Client: A helix tryptophan stands out in the site on my target, an acetyltransferase from Paucilactobacillus. The target sequence is: MSDEVNFDIANKKDAAKVLGLLRALQVESTTFTISPEFATLTVDDEADNIDKISQTDDNLILLAWLDGEPIGIVTVSRVPGSPLGELGLAVRKAYWHQGLGTALVDEALNWGWGCNYSSLIGLKLDVMIDNIHAIQLYQKMGFKEIETHTVSKDHRQVEVQNMEIMF

My starting antibody Fv is: VH: EVQLVQSGAEVKKPGASVKVSCKASGYDFTHYILYWVRQAPGQGLEWIGEIRPKKGKTNFNEKFKSRATLTVDTSTSTAYLELSSLRSEDTAVYYCARHFSGGYWGQGTLVTVSS VL: DIQMTQSPSSLSASVGDRVTITCKASQNIRIFLAWFQQKPGKAPKGLIRSAFLLLSGVPSRFSGSGSGTDFTLTISSLQPEDFATYYCQQYRRGPWTFGQGTKVEIK

Folding the sequences together gives this model.
């Protein structure tokens, strides 16, 4: 049955599919922005990036898979000068509103908490202020509201709630 | 497909040691913590300890710390549990499991300790 | 060490019944609790993590709730394949510890 989602940390062999996913997300998402440098990445460039991240202790690329295709991504990036990891998160539009985003955040939380090889002391994320259900679920996970702020997309301003969890 | 395949059943005498293997496939072995759990006949589950394959860091249940050794061989994607100074109370099915996503478990290895 | 206590130790139920199993932690574990199902001769199978999040492929009749020290696994309409032993496990602090199990038997 094709409705079983599988989560896995990205491997360099996944690079082509990761690029395909990111390109689809850039078209579909109003809050997910990929830098202009992405447009010039080759499969080999992305494979090298994934491999470099896998060799670190504080960074993560993790994918949601359905039927051999990646349908969502969560990243953790160590913020320079900070002991926190910043979450990046996006889900293919066809799979919105099915709890996949919160499942991906939970994967990152369990990675940071349960693995203990990371030196991170917590995670932070941004979530749309009108996504009340996600905010409530993140609070249930232990994230706390910190502040609201505006982020820019190519043609509009979007208001988000910054949330943080300490391990 | 993620698989954890364990070595076969063992019969040991008290005072001996046993080494159970757990071969992983279908994912990058260094990405996930593996842990070991045992289940004595008719009993519940008991966590033994865990290992991070990437750097070999381990944490143990204090009950087992003096007798258990966890190792990995990343070239073969295989984890090992060695339990020494065996007693009849160590008779159990020993499982390896991958922590997080999907809850993957090995098929179990029966270790019988009898004189 | 954080001790996990399940209730009841066993129960008998019929297909279609609502089944509730509780798990109590000796210390605050926030939401770092998982539920597992084990059938005779088989390895445990994960059902729920983070107290309430269903693992992929787990039927929606399973649900989890709770935080802190008191947690509940609920099966809303018991099916024949649900007759098994259920375990909770905390993963807030090592050593990871399991409840003693709850055996769900056919009436």
């Amino acid at each position: 049955m094709s409705d079983e989602v599988n989560f896995d940390i990205a491997n360099k062999k996944d690079a082509a599919k990761v690029l395909g996913l990111l390109r689809a997300l850039q078209v579909e998402s109003t809050t997910f922005t990929i830098s202009p440098e992405f447009a010039t990445l080759t499969v080999d460039d992305e494979a090298d990036n994934i491999d470099k991240i896998s060799q670190t202790d504080d960074n993560l690329i993790l994918l949601a898979w359905l039927d051999g295709e990646p349908i969502g991504i969560v990243t953790v990036s160590r913020v320079p000068g900070s002991p926190l990891g910043e979450l990046g998160l996006a889900v293919r539009k066809a799979y919105w509103h099915q709890g996949l985003g919160t499942a991906l955040v939970d994967e990152a939380l369990n990675w940071g908490w349960g693995c203990n090889y990371s030196s991170l002391i917590g995670l932070k994320l941004d979530v749309m202020i009108d996504n009340i259900h996600a905010i409530q679920l993140y609070q249930k996970m232990g994230f706390k509201e910190i502040e609201t702020h505006t982020v820019s997309k190519d043609h509009r301003q979007v208001e988000v709630q910054n949330m943080e969890i300490m391990f | 497909e993620v698989q954890l395949v364990q070595s076969g059943a063992e019969v040991k005498k008290p005072g001996a040691s046993v080494k159970v293997s757990c071969k992983a496939s279908g994912y990058d072995f260094t990405h996930y913590i593996l842990y070991w759990v045992r289940q004595a006949p008719g009993q519940g589950l008991e966590w033994i300890g865990e290992i991070r394959p990437k750097k070999g860091k381990t944490n143990f249940n204090e009950k087992f710390k003096s007798r258990a050794t966890l190792t990995v061989d990343t070239s073969t994607s295989t984890a090992y549990l060695e339990l020494s100074s065996l007693r009849s109370e160590d008779t159990a099915v020993y499982y390896c499991a991958r922590h997080f996503s999907g809850g993957y478990w090995g098929q179990g290895t029966l270790v019988t300790v009898s004189s | 060490d954080i001790q996990m206590t399940q209730s009841p130790s066993s129960l008998s139920a019929s297909v279609g019944d609502r089944v509730t199993i509780t798990c109590k932690a000796s210390q605050n574990i926030r939401i770092f609790l998982a539920w597992f199902q084990q059938k005779p001769g088989k390895a445990p199978k994960g059902l729920i993590r983070s107290a309430f999040l269903l693992l992929s492929g787990v039927p929606s009749r399973f649900s989890g709730s709770g935080s802190g020290t008191d947690f509940t696994l609920t099966i809303s309409s018991l099916q024949p394949e649900d007759f098994a032993t259920y375990y909770c496990q905390q993963y807030r602090r090592g050593p990871w510890t399991f409840g003693q199990g709850t055996k769900v038997e056919i009436k």

Consultant: That is target W113, which meets the light chain (LC), while the heavy chain (HC) reaches a nearby strand and loops. Numbering runs sequentially along each chain. All structures here are computed, and each effect comes from comparing modelled interfaces rather than from measurement.

Client: With HC D28→N + LC F52→N, is the complex more or less stable?

Consultant: Far less stable, by prediction. HC D28 hydrogen-bonds to target N11, and LC F52 rests against target K140 and M141. The mutant finds no reliable binding position, and neither mutation can be blamed individually.

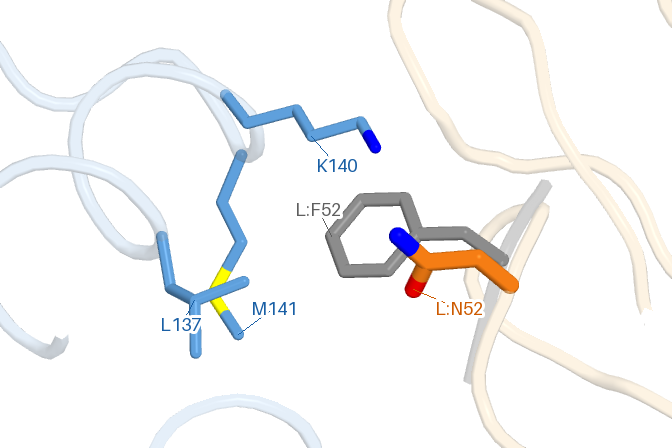
LC F52→N overlaid on the earlier pose, with the old side chain gray, the new one orange, and target L137, K140 and M141 blue. Only one of the repeated predictions is pictured each time, with dashes for its possible hydrogen bonds; only those that persist from model to model count as bonds in the text.

Client: Should I expect HC R52→Y to leave binding intact or change it?

Consultant: Expect a change for the better. Arginine touches target N116 and Y117. Tyrosine keeps the Y117 contact, and HC K57 now reaches that residue's side chain and backbone. An aromatic neighbor probably suits Y117. This becomes the best design so far, the base for further mutations.

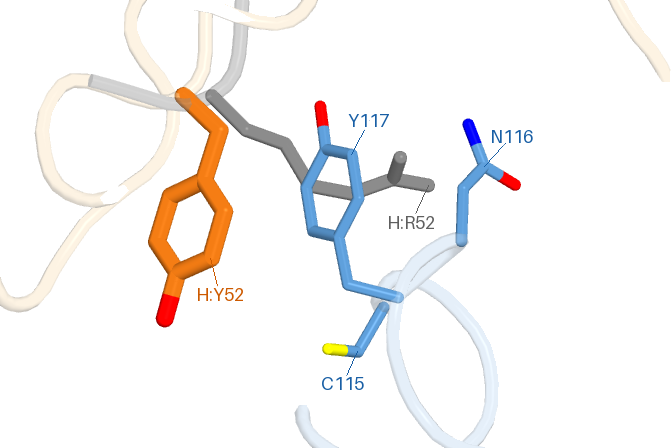
HC R52→Y beside target C115, N116 and Y117.

Client: Rate HC Y52→L: helps, hurts or neutral?

Consultant: It hurts predicted binding. Leucine still touches target Y117, but HC K57 loses its backbone hydrogen bond there. Hydrophobicity alone seems a poor substitute for the ring, so tyrosine stays.

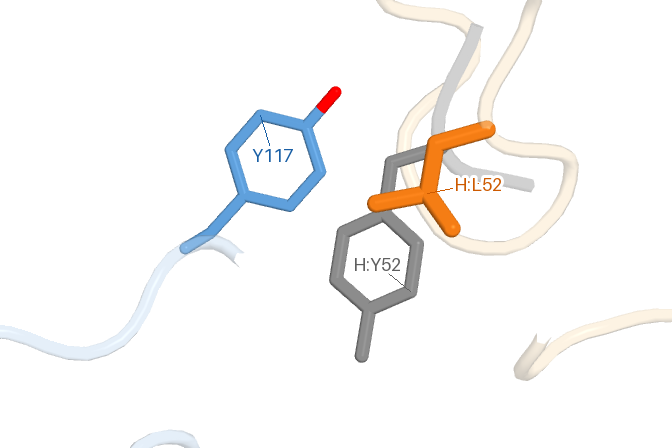
HC Y52→L beside target Y117.

Client: How does LC F52→D affect affinity?

Consultant: Predicted affinity drops sharply. Aspartate forms a salt bridge with target K140 but gives up the ring's packing against K140 and M141, and LC Y91 loses its backbone hydrogen bond to target W113. Nonpolar coverage apparently matters more here than pairing charges.

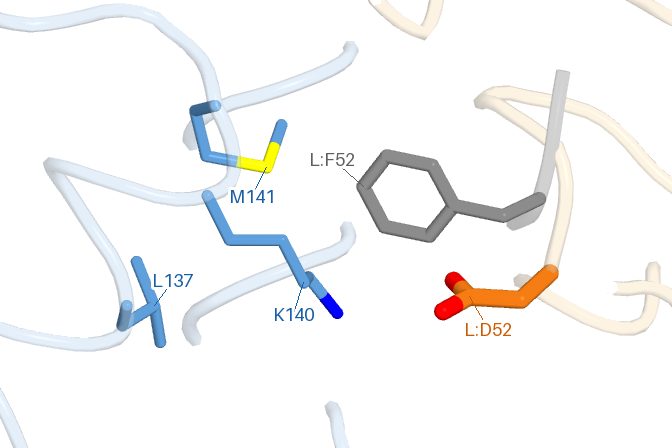
LC F52→D near target L137, K140 and M141.

Client: Would binding suffer with HC K55→N + LC F52→S?

Consultant: Yes, it is predicted to suffer. HC N55 trades a salt bridge with target D57 for a faint brush with Y117, and the small LC S52 makes no lasting contact. Either loss could be responsible.

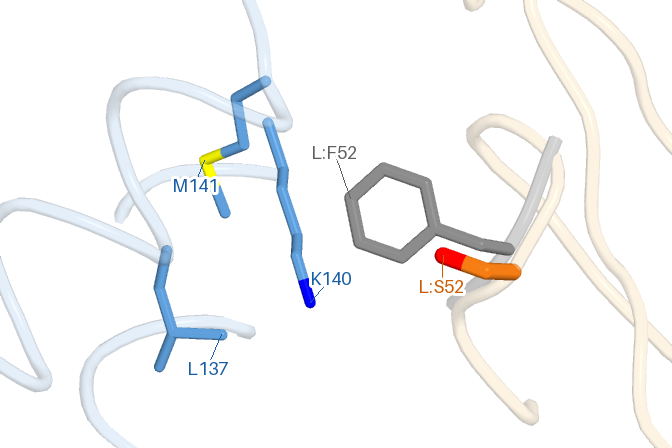
LC F52→S near target L137, K140 and M141.

Client: Might LC F52→I + LC R92→L bind more poorly?

Consultant: Yes, poorer binding is expected. LC L92 keeps the contact with target W113 and adds a backbone hydrogen bond, but LC I52 only grazes target L137 and K140, leaving M141. A branched side chain may cover this patch less well than a ring, though the paired mutations leave that uncertain.

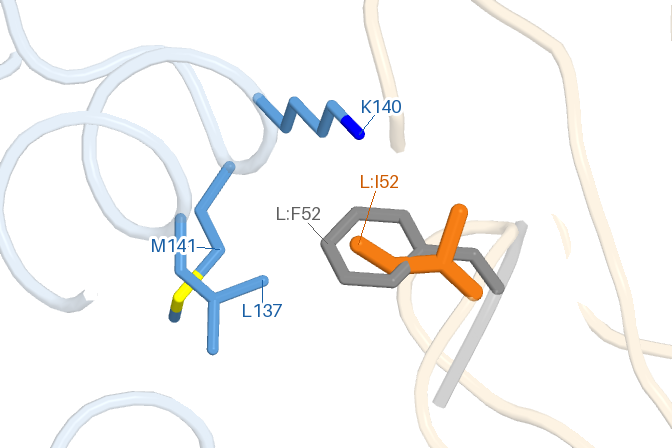
LC F52→I near target L137, K140 and M141.

Client: Would HC F100→P + LC I31→N make the complex more or less stable?

Consultant: Less stable, as modelled. Proline keeps phenylalanine's contact with target N110, while LC N31 exchanges packing against target M141 for a hydrogen bond to the K140 backbone. Hydrogen bonds from HC S101 to target E107 and from LC Y91 to target N110 disappear. Proline may constrain the loop, or the nonpolar contact may be missed.

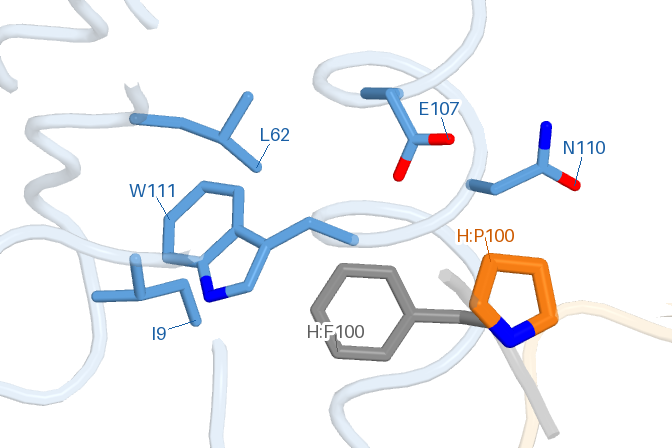
HC F100→P among target I9, L62, E107, N110 and W111.

Client: Does HC F100→M + LC R92→K leave binding intact?

Consultant: It changes predicted binding for the better. HC M100 shifts from target N110 to E107 and W111, perhaps because a flexible side chain fits there more easily. LC K92 lies against target W113, as arginine does. The gain comes despite losses, including HC K54's salt bridge to target D57, and belongs to the pair. Both enter the best design so far.

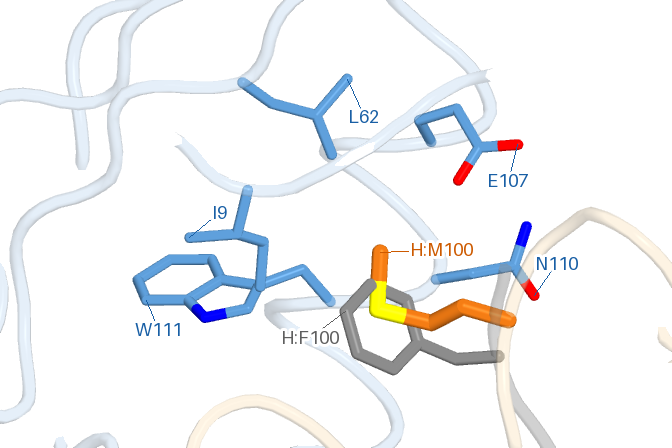
HC F100→M among target I9, L62, E107, N110 and W111.

Client: How would you rate HC D28→W?

Consultant: The prediction is that it hurts. Tryptophan spreads over target I9, A10, N11 and S54 and makes a backbone hydrogen bond to D8. However, aspartate's hydrogen bond to N11 goes, as does HC H31's contact with target I9. A broader footprint seems not to repay those losses.

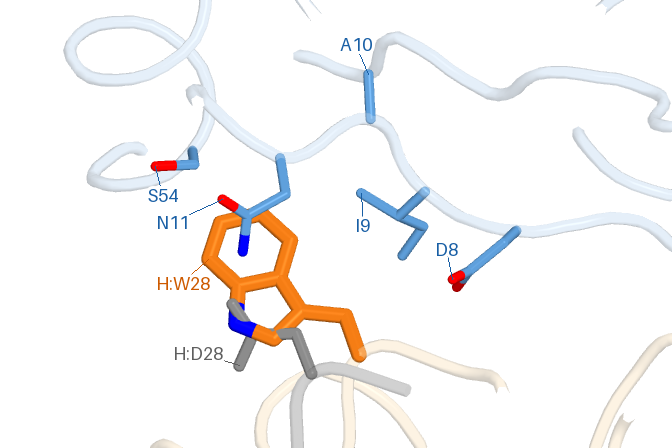
HC D28→W beside target D8, I9, A10, N11 and S54.

Client: Evaluate the effect of LC L53→I on affinity.

Consultant: No discernible effect is predicted. Isoleucine stays against target D106 and lets go of T102, while LC S50 and Y91 gain hydrogen bonds to target N110. These shifts may cancel, and leucine remains for now.

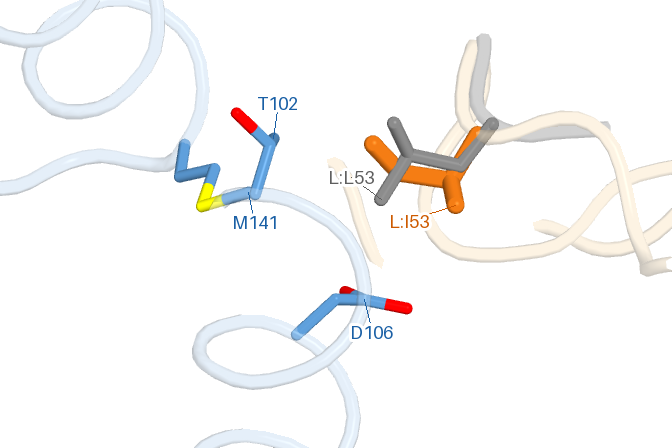
LC L53→I near target T102, D106 and M141.

Client: If HC Y32→F + LC I31→V were made, would binding suffer?

Consultant: Yes, severely, according to the prediction. HC Y32 hydrogen-bonds to target D8 and the I9 backbone and lies against I9, while LC I31 touches target M141. With a hydroxyl removed from one and a carbon from the other, no dependable docking emerges. This mutant cannot separate the two effects.

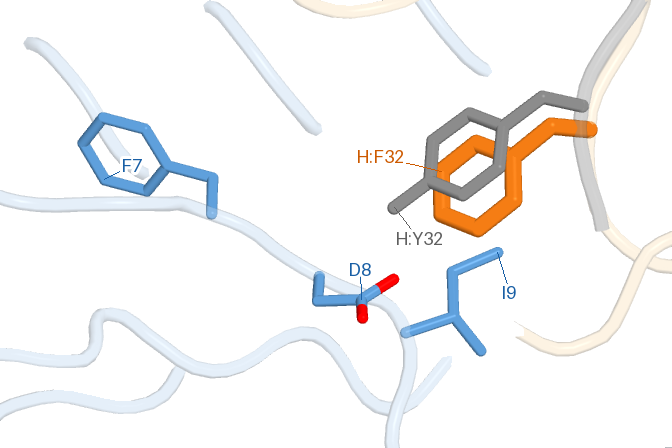
HC Y32→F beside target F7, D8 and I9.

Client: Might HC S101→K bind more poorly?

Consultant: Yes, much poorer binding is expected. Serine hydrogen-bonds to target E107. Lysine bonds to N110 instead of pairing with that acid, and HC M100 loses target W111. The long side chain probably lacks room.

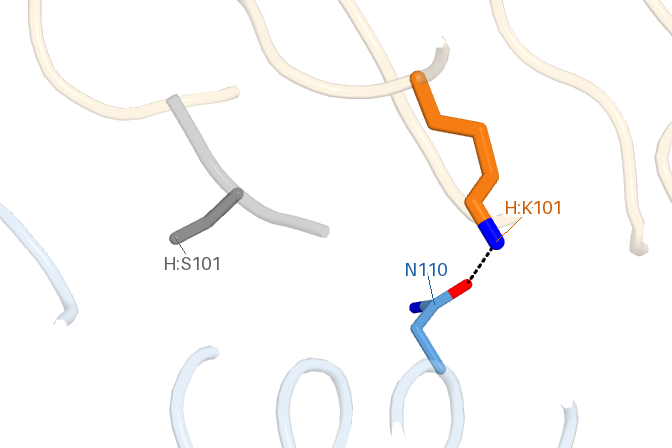
HC S101→K near target N110, with the old binder overlaid on the new pose.

Client: Is the complex more or less stable with HC G56→R + LC R49→D?

Consultant: The modelled complex is far less stable. HC position 56 has no persistent contact either way. LC R49, a framework residue, forms salt bridges with target D106 and E107, whereas aspartate puts a negative charge beside D106, despite hydrogen-bonding to N110. Charge reversal is the likely cause, though losing the glycine could also strain its loop.

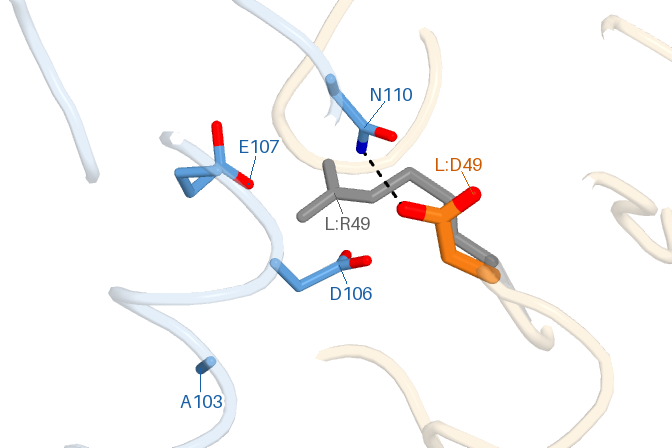
LC R49→D facing target A103, D106, E107 and N110.

Client: Should I expect LC S50→P + LC L53→G to change binding?

Consultant: Expect a large change for the worse. LC S50 hydrogen-bonds to target D106, and LC L53 sits against target T102 and D106. Proline has no hydroxyl and glycine no side chain, and either might reshape the loop. The mutant has no convincing bound arrangement.

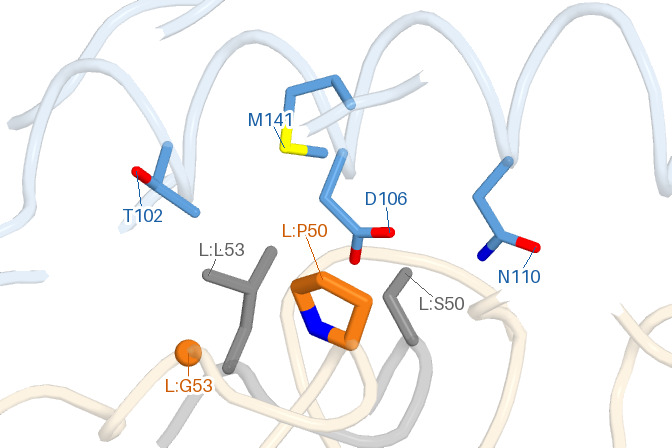
LC S50→P + LC L53→G near target T102, D106, N110 and M141.

Client: Does HC Y32→F alone help, hurt or do neither?

Consultant: It hurts predicted binding badly, again leaving no reliable placement. Only the hydroxyl is removed, so tyrosine's hydrogen bonding at target D8 and I9 appears essential. This mutation could account for the earlier result with LC I31→V, whose own effect remains unknown.

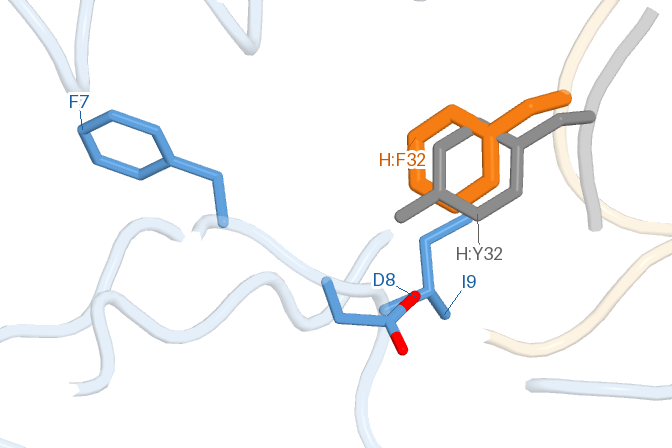
HC Y32→F on its own, beside target F7, D8 and I9.

Client: What does HC S101→G + LC L53→I do to affinity?

Consultant: Predicted affinity increases, making this the best design so far. HC G101 hydrogen-bonds to target E107 through its backbone, replacing serine's bond, and LC I53 keeps D106 but not T102. HC K54 regains target D57, HC I33 reaches target N116, and LC R30 bonds to the target F167 backbone. Since LC L53→I alone is neutral, glycine probably drives the gain, perhaps by allowing a closer fit.

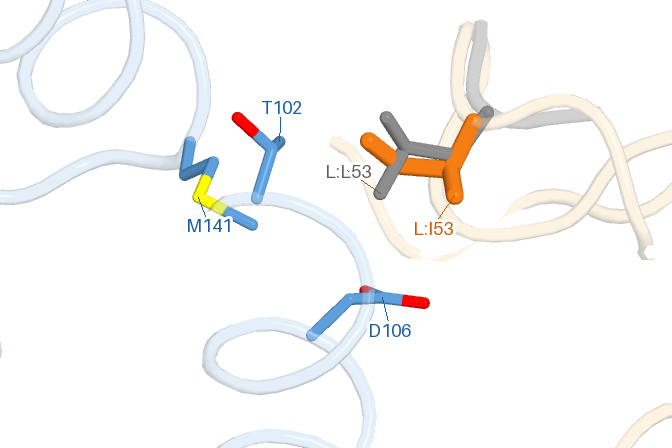
LC L53→I beside target T102, D106 and M141.

Client: Which design is best overall?

Consultant: That last mutant, carrying HC R52→Y + HC F100→M + HC S101→G + LC L53→I + LC R92→K. Its interface is confidently modelled, and its predicted binding is far better than the starting design's. Its sequence is: VH: EVQLVQSGAEVKKPGASVKVSCKASGYDFTHYILYWVRQAPGQGLEWIGEIYPKKGKTNFNEKFKSRATLTVDTSTSTAYLELSSLRSEDTAVYYCARHMGGGYWGQGTLVTVSS VL: DIQMTQSPSSLSASVGDRVTITCKASQNIRIFLAWFQQKPGKAPKGLIRSAFILLSGVPSRFSGSGSGTDFTLTISSLQPEDFATYYCQQYKRGPWTFGQGTKVEIK

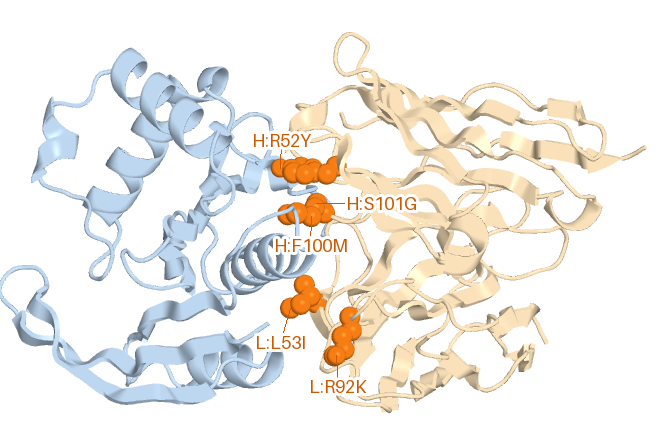
The final complex, with the target pale blue, the binder pale orange, and side chains that differ from the start as orange spheres.

Client: So what does this target want from a binder?

Consultant: The predictions most clearly favor tyrosine at HC 32 for hydrogen bonding to target D8 and I9, phenylalanine at LC 52 over target K140 and M141, and tyrosine at HC 52 against target Y117. They also favor a very small residue at HC 101 and the hydrogen-bonding aspartate at HC 28 over tryptophan.

On evidence from paired mutations, they favor a positive LC R49 facing target D106 and E107, with LC S50 donating a hydrogen bond nearby, and HC M100 against target W111 together with LC K92 against target W113. Leucine or isoleucine serves at LC 53. The final model also has LC F32 and Y91 at target W113, and HC K54 and K55 pairing with target D57.

They argue against removing the HC Y32 hydroxyl, replacing the aromatic rings at HC 52 or LC 52, putting a long side chain at HC 101, or bringing negative charge to the target's acidic helix.